# A nanobody interface with LasR

The target is the Pseudomonas transcriptional activator LasR, or a portion of it: MNLQRRQTPDVNADQPIHLTPREREVLLWCAYGKTSWEIGQIVGCKESTVNFHVSNILRKFAVNTRVAAVIKAIRYGMLNNQ

The starting binder is a nanobody, numbered sequentially along its chain: EVQLVESGGGLVQPGRSLTLSCAASGFTFRYYAAGWYRQAPGKQRELVAAILGLKIKYADSVKGRFTISRDNAKNSIYLQMNSLRPEDTALYYCAKTGKPGEIDFKEENFKYWGQGTQVTVSS

In silico complex, binder last:
């Protein structure tokens, strides 16, 4: 945890997590088990750009792995694939 | 329900062009692999072209002559067929995978199929 961010916690059970449209799209593909390279092909960006979005998603959910972020997003009802 | 409706088939002379269209309802193409298959009488159905995001695959026999495209706003895919040959004569099917993100374009993953539009290339 960054000390400069103690006053505004990144994740709170009662506080909504805001994902940008691109972050939501990237997280959806993580939930389908796609690699960052595959996601870049699907959404039209470089693999490094996908990794940047994944890093932001992990930070926003206060988790260390893609799987953990996907699980939280499902529990919060944030992944609609239709 | 998912429906795929093809159009644009017809009888044309060799060397001419046609554009096939496939309009979808009940889903968006954006997240799903979609494409065109064709089947000539007495032959097995074969992939002509498929698209998902930036990834496009063509059958070797149509490379350089056919172009697949997608218009997400119209929820449609298209097949531009140039320099048509008699061997392109077939029933052309629009198809879509059942799950999103099927980027390898395996035929077994294509679960929804239109009724087909006939393309006949003859003098």
């Amino acid at each position: 945890m960054n000390l400069q961010r103690r006053q505004t916690p990144d994740v709170n059970a009662d506080q909504p997590i805001h994902l940008t449209p691109r972050e939501r799209e990237v997280l959806l593909w993580c939930a389908y088990g796609k690699t960052s390279w595959e996601i870049g092909q699907i959404v039209g960006c470089k693999e490094s750009t996908v990794n940047f979005h994944v890093s932001n998603i992990l930070r926003k959910f206060a988790v260390n792995t893609r799987v953990a972020a996907v699980i939280k997003a499902i529990r919060y009802g944030m992944l609609n694939n239709q | 329900e998912v429906q795929l409706v093809e159009s644009g088939g017809g009888l044309v002379q060799p060397g001419r062009s046609l554009t096939l269209s496939c309009a979808a309802s009940g889903f968006t193409f954006r997240y799903y692999a979609a494409g065109w298959y064709r089947q000539a009488p007495g032959k097995q159905r074969e992939l002509v072209a498929a698209i998902l995001g930036l990834k496009i695959k063509y059958a070797d026999s149509v490379k350089g002559r056919f172009t697949i495209s997608r218009d997400n706003a119209k929820n449609s895919i298209y097949l531009q067929m140039n320099s048509l040959r008699p061997e392109d004569t077939a029933l052309y099917y629009c198809a879509k995978t059942g799950k999103p993100g099927e980027i390898d374009f395996k035929e077994e993953n294509f679960k929804y199929w239109g009724q087909g539009t006939q393309v006949t290339v003859s003098s």

Every structure and every verdict on binding here comes from computation, not measurement.

## CDR2 and the target segment from Q41 to G44

The first variant is G53P/L54E; predicted binding to the target is diminished. In the starting binder, G53 only grazes target Q41 and I42, while L54 rests against target Q41 and G44 and makes a main-chain hydrogen bond with the backbone of Q41. The variant cannot be placed reliably, so its contacts are unknown. Proline may distort the loop, or glutamate may be costly to bury. The starting design remains the parent, the design on which the next variant is built.

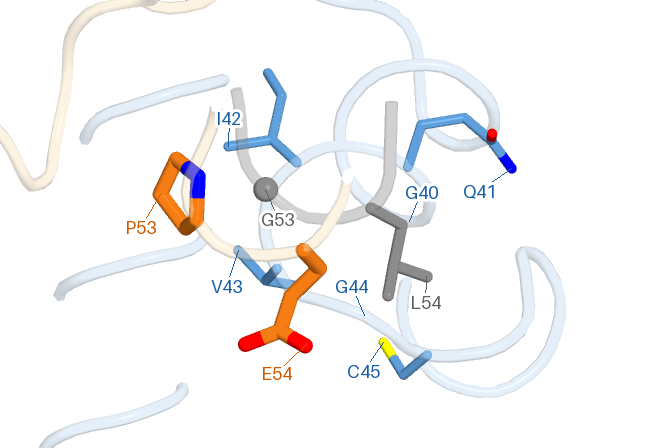
Binder replacements G53P/L54E beside target G40 to C45, with old side chains in gray, new ones in orange and target residues in blue. In every panel, a dashed line is a polar contact in that particular model; a bond that most other predictions lack is treated as absent in the text.

Consider L54R/G98A, which is predicted to improve binding greatly. With arginine at binder position 54, the backbone hydrogen bond shifts from target Q41 to I42, and the residue lies against target V43 and G44. Binder K55 also gains contact with target Q41, suggesting that CDR2 settles more favorably along this segment. Position 98 has no lasting target contact as either glycine or alanine, but alanine could stiffen CDR3, so neither replacement can take sole credit. This variant becomes the parent.

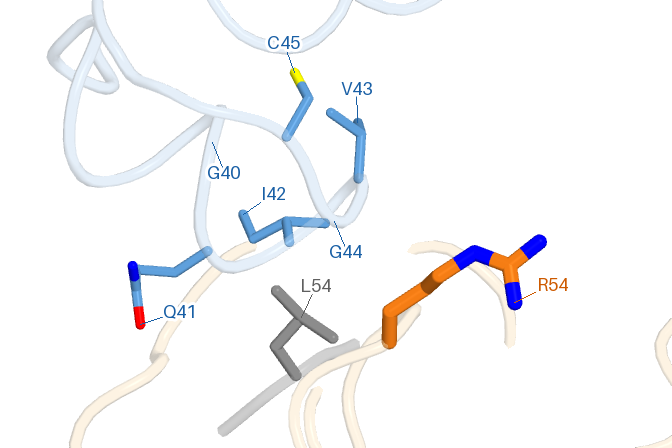
Binder replacement L54R beside target G40 to C45.

## CDR1, CDR2 and CDR3 on the target helices

The modelled interface after Y31R/K55S is less stable than the parent's. Binder Y31 lies against target L28 and W29; arginine keeps the W29 contact and forms a salt bridge with target E25, as does binder R30. S55 hydrogen-bonds to target Q41 where lysine packed against it. Meanwhile, binder R54 loses target V43, and its backbone bond returns from I42 to Q41. The new polar contacts apparently do not repay the lost packing and the shift in CDR2, and the parent stays.

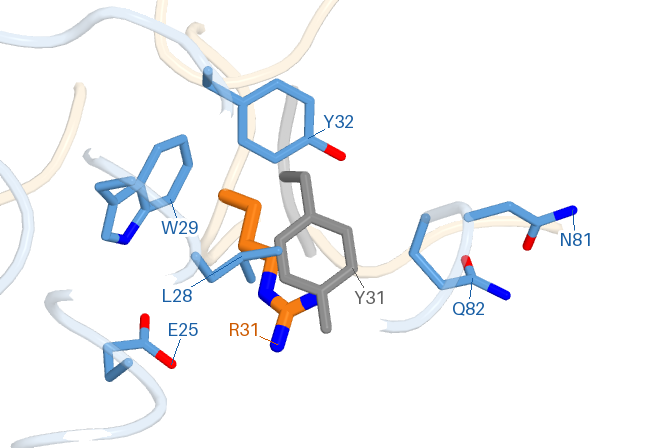
Binder replacement Y31R with target E25, L28, W29 and Y32.

The predicted grip of the K55Y/I103W variant on the target loosens sharply. Binder I103 nestles among target W37, E38, Q41 and I42. Tryptophan keeps only W37 and E38, although it adds a hydrogen bond to the latter. At binder position 55, lysine's packing against target Q41 gives way to glancing contacts with Q41 and I42. The two aromatic rings may be too bulky to sit closely on this helix, and neither is kept.

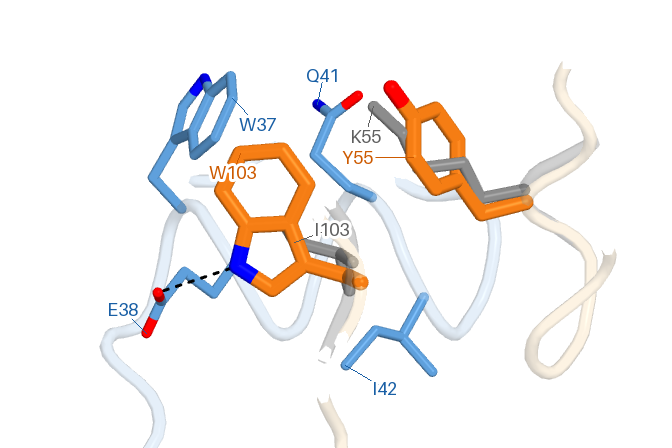
Binder replacements K55Y/I103W with target W37, E38, Q41 and I42.

Introduced into the binder, Y31R/L52D/P100L gives a predicted affinity that is severely compromised. In the parent, Y31 contacts target L28 and W29, L52 contacts target I42, and P100 contacts target Y32. No dependable pose emerges for the variant. Placing two charges against largely nonpolar surface is a likely cost, since charged groups resist giving up their water, and losing proline may also loosen CDR3. The parent is unchanged.

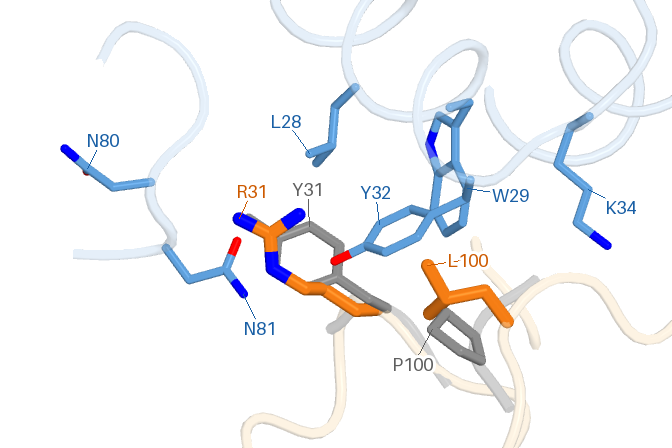
Binder replacements Y31R/P100L, laid onto the parent's pose, near target L28, W29, Y32 and K34.

Against the parent, Y31V/R54S/E102D is predicted to make the nanobody a better binder. V31 sits against target W29 and Y32, where tyrosine met L28 and W29. S54 retains the backbone bond to target I42 and trades arginine's packing on V43 and G44 for a hydrogen bond to the V43 backbone. A small hydroxyl side chain is well suited to reaching nearby main chain. Binder position 102 makes no persistent target contact before or after. The three effects cannot be separated, and all three replacements pass into the new parent.

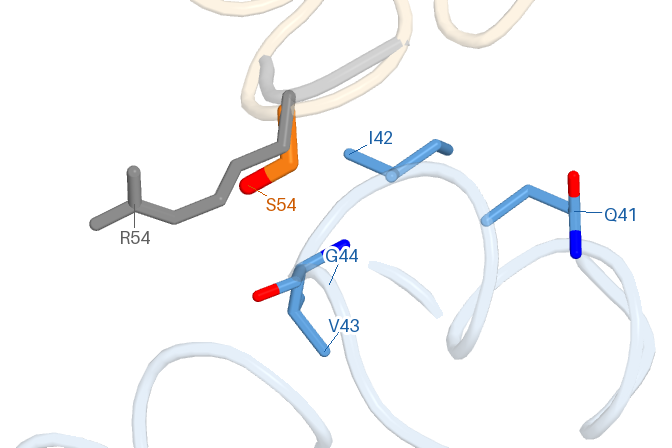
Binder replacement R54S beside target Q41, I42, V43 and G44.

## Around target W29 and Y32

The next variant is V31Y/P100V; computed binding is diminished. Tyrosine at binder position 31 returns to target L28 and W29, giving up Y32. V100 keeps proline's contact with target Y32 and adds W29 and a backbone hydrogen bond to K34. Elsewhere, however, binder L52 loses target W29, and binder K55 loses its hydrogen bond to target Q41. Gains in one loop seem to come at another's expense, and the parent is retained.

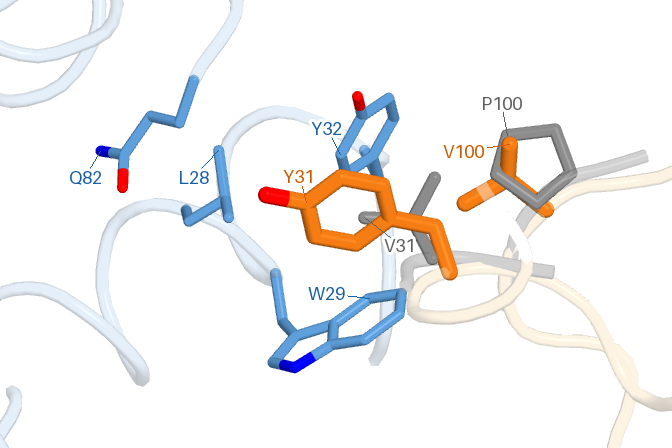
Binder replacements V31Y/P100V with target L28, W29, Y32 and Q82.

Consider G53F/P100A, which is expected to worsen binding greatly. Binder G53 scarcely reaches target I42, whereas phenylalanine spreads across E25, W29, I42 and V43. A100 preserves the contact with target Y32 and adds a backbone bond to K34, while binder K55 stops packing against target Q41. These contacts do not readily explain so large a loss. Glycine and proline may support loop shapes that their replacements disfavor, and both stay in the parent.

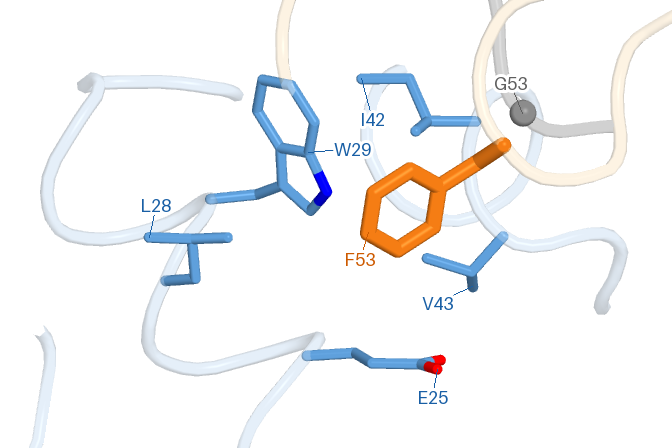
Binder replacement G53F with target E25, L28, W29, I42 and V43.

## CDR2 and CDR3 along target Y32 to G44

The interface after S54Y/K55L/P100V is predicted to be less stable. Binder Y54 keeps the backbone bond to target I42 but exchanges serine's hydrogen bond for packing against V43 and G44. L55 still touches target Q41 without lysine's hydrogen bond, and binder I103 loses its Q41 contact. V100 again adds target W29 and a backbone bond to K34. Losing two hydrogen bonds from CDR2 may outweigh these gains, and the variant is set aside.

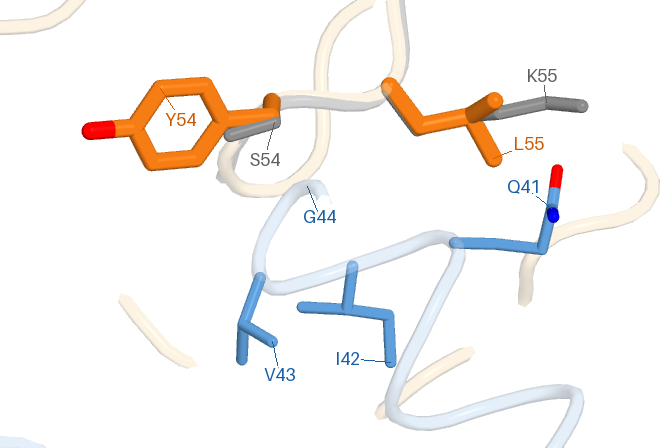
Binder replacements S54Y/K55L beside target Q41 to G44.

The modelled grip of the L52V/S54T/P100L variant loosens markedly. Binder L52 spans target W29 and I42, but the shorter valine only brushes I42. T54 holds the main-chain bond to target I42, packs against V43, and hydrogen-bonds to the backbone of I42 and G44 instead of V43. L100 stays on target Y32 and adds a backbone bond to K34, while binder K55 loses its bond to target Q41. Leucine's reach at position 52 may matter more than the added bonds. The parent stands.

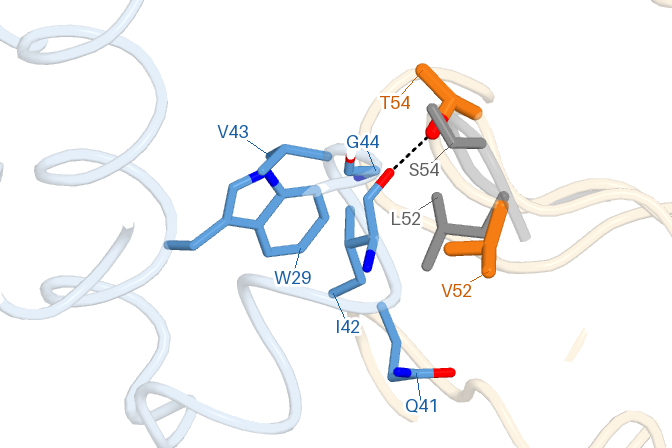
Binder replacements L52V/S54T with target W29 and Q41 to G44.

Introduced into the parent, L52Y/G101A/I103S gives a much lower computed affinity. All three original residues engage the target: L52 at W29 and I42, G101 through a backbone hydrogen bond to K34, and I103 at W37, E38, Q41 and I42. The variant has no trustworthy pose to compare. Serine removes most of the nonpolar surface at position 103, while tyrosine and alanine may crowd their sites. None is carried forward.

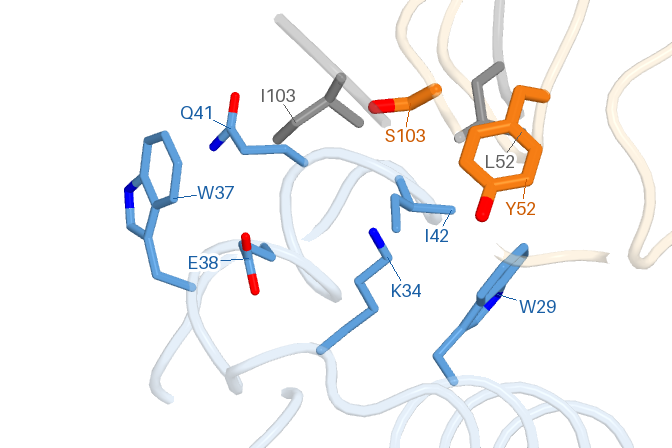
Binder replacements L52Y/I103S with target W29, K34, W37, E38, Q41 and I42.

Against the parent, V31W/K55W/I103N is predicted to leave the nanobody a far poorer binder. Its position on the target is too uncertain to assign contacts. Tryptophan may not fit where binder V31 meets target W29 and Y32, or where binder K55 bonds to target Q41. Asparagine, meanwhile, puts a polar amide where isoleucine supplied hydrocarbon against target W37 and I42. The parent again stays.

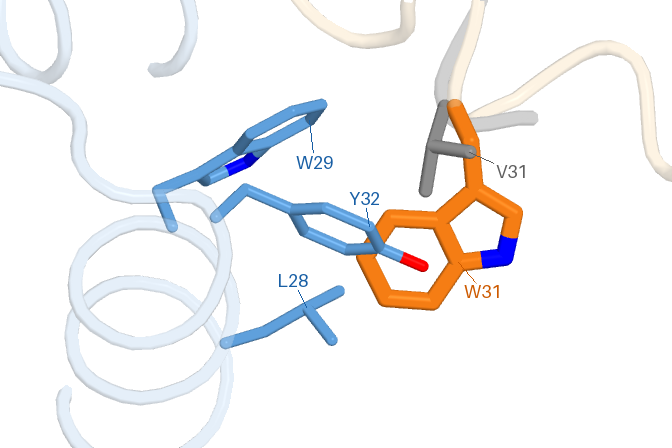
Binder replacement V31W, laid onto the parent's pose, with target L28, W29 and Y32.

The next variant is P100K/G101Q; predicted binding is greatly diminished. In the parent, P100 leans on target Y32 and the G101 backbone bonds to target K34. The variant yields no reliable arrangement. A proline followed by glycine often favors a tight turn, so replacing both could disturb the shape that presents these contacts. The new lysine might also repel target K34. Neither replacement is kept.

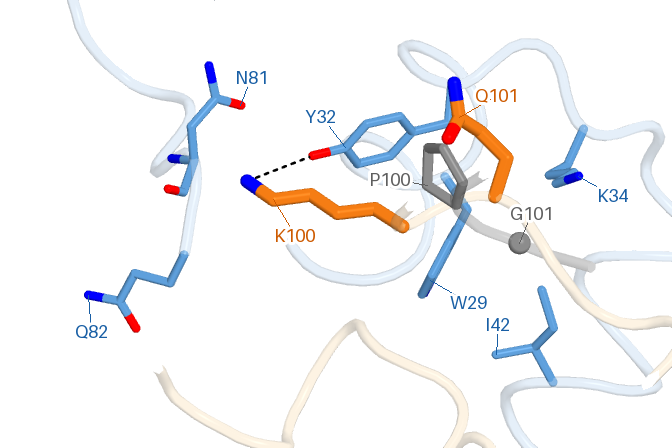
Binder replacements P100K/G101Q with target W29, Y32, K34 and I42.

Consider L52E/S54R, which is predicted to weaken binding substantially. Binder E52 still touches target I42 but loses leucine's contact with W29. R54 keeps the backbone bond to target I42 and packs against V43 and G44 in place of serine's hydrogen bond. Binder P100 gains a backbone bond to target K34, while binder K55 loses its packing on target Q41. Arginine at 54 served in an earlier parent, so suspicion falls mainly on the glutamate's charge in a nonpolar site. The variant is dropped.

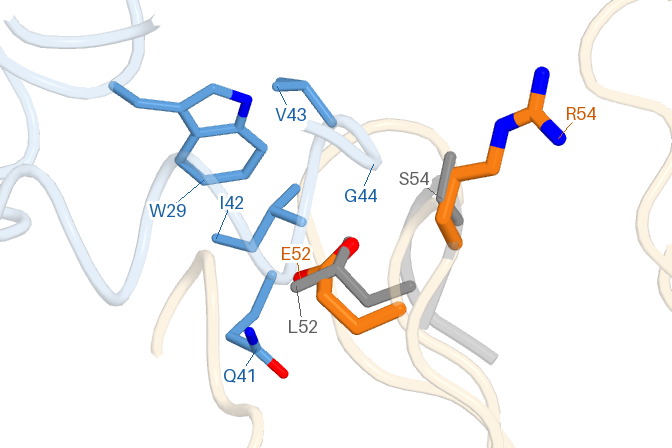
Binder replacements L52E/S54R with target W29 and Q41 to G44.

The computed interface after P100L/I103F is far less stable. Yet binder L100 contacts target Y32 as proline does, and F103 meets the same target residues as isoleucine: W37, E38, Q41 and I42. Only the packing of binder K55 against target Q41 disappears, so the contacts leave the size of the loss unexplained. Touching the same neighbors need not mean fitting them equally well. The parent is retained.

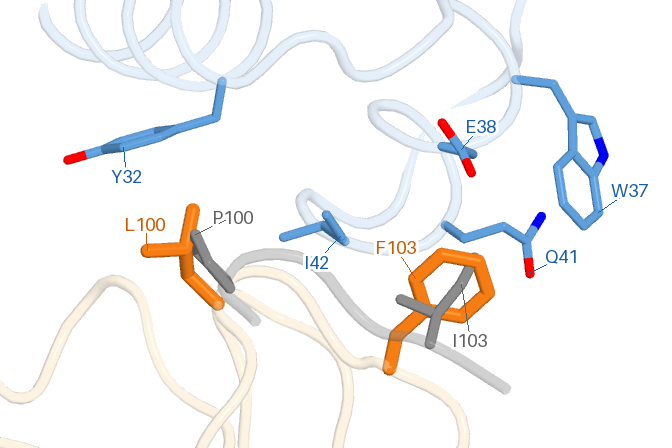
Binder replacements P100L/I103F with target Y32, W37, E38, Q41 and I42.

The expected grip of the R30K/L52Y/S54N variant loosens greatly. In the parent, R30 only skims target L28 and Q82, whereas L52 packs against target W29 and I42 and S54 bonds to the target backbone at I42 and V43. The variant cannot be positioned with confidence. The same is true of the other variant containing L52Y, which hints that tyrosine fits poorly here, although both carry further replacements. The parent holds.

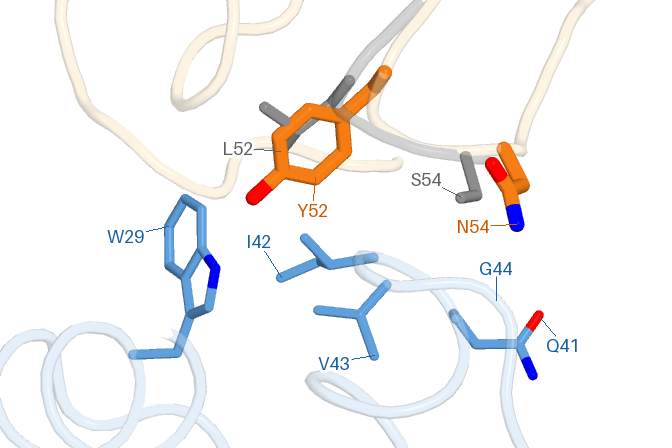
Binder replacements L52Y/S54N with target W29 and Q41 to G44.

## The whole interface

The best design overall carries Y31V/L54S/G98A/E102D relative to the start. It is predicted to bind far better than the starting nanobody, with moderate confidence in the modelled interface.

Its sequence is: EVQLVESGGGLVQPGRSLTLSCAASGFTFRVYAAGWYRQAPGKQRELVAAILGSKIKYADSVKGRFTISRDNAKNSIYLQMNSLRPEDTALYYCAKTAKPGDIDFKEENFKYWGQGTQVTVSS

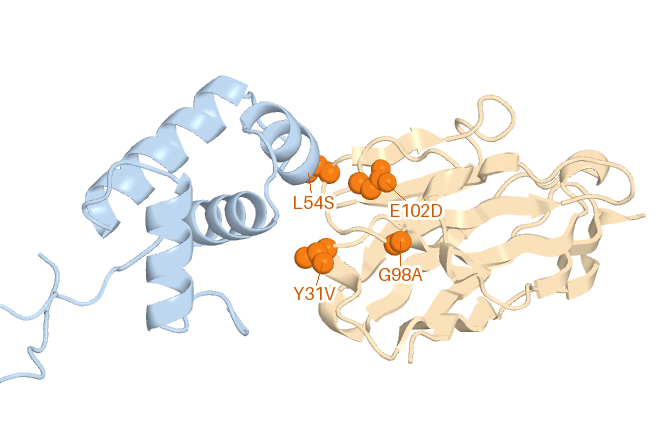
The final complex, with the target in pale blue, the binder in pale orange and the side chains that differ from the start as orange spheres.

Against this face of LasR, the predictions favor modestly sized nonpolar side chains at four binder positions: valine at 31 against target W29 and Y32, leucine at 52 across target W29 and I42, proline at 100 on target Y32, and isoleucine at 103 among target W37, E38, Q41 and I42. Hydrogen bonds complete the interface. Binder position 54 pairs its backbone with target I42 and accommodates arginine or serine, with serine also bonding to the V43 backbone. Binder K55 both packs against and bonds to target Q41, and the backbone of binder G101 engages target K34.

The predictions disfavor variants with a charged, shorter or aromatic residue at binder position 52, an aromatic or polar one at 103, arginine or tryptophan at 31, or replacements of G53, K55, P100 or G101. Since every variant changes several residues, these preferences are inferences from combinations. Overall, the predictions favor preserving CDR2's fit along target Q41 to V43 over adding contacts elsewhere that disturb it.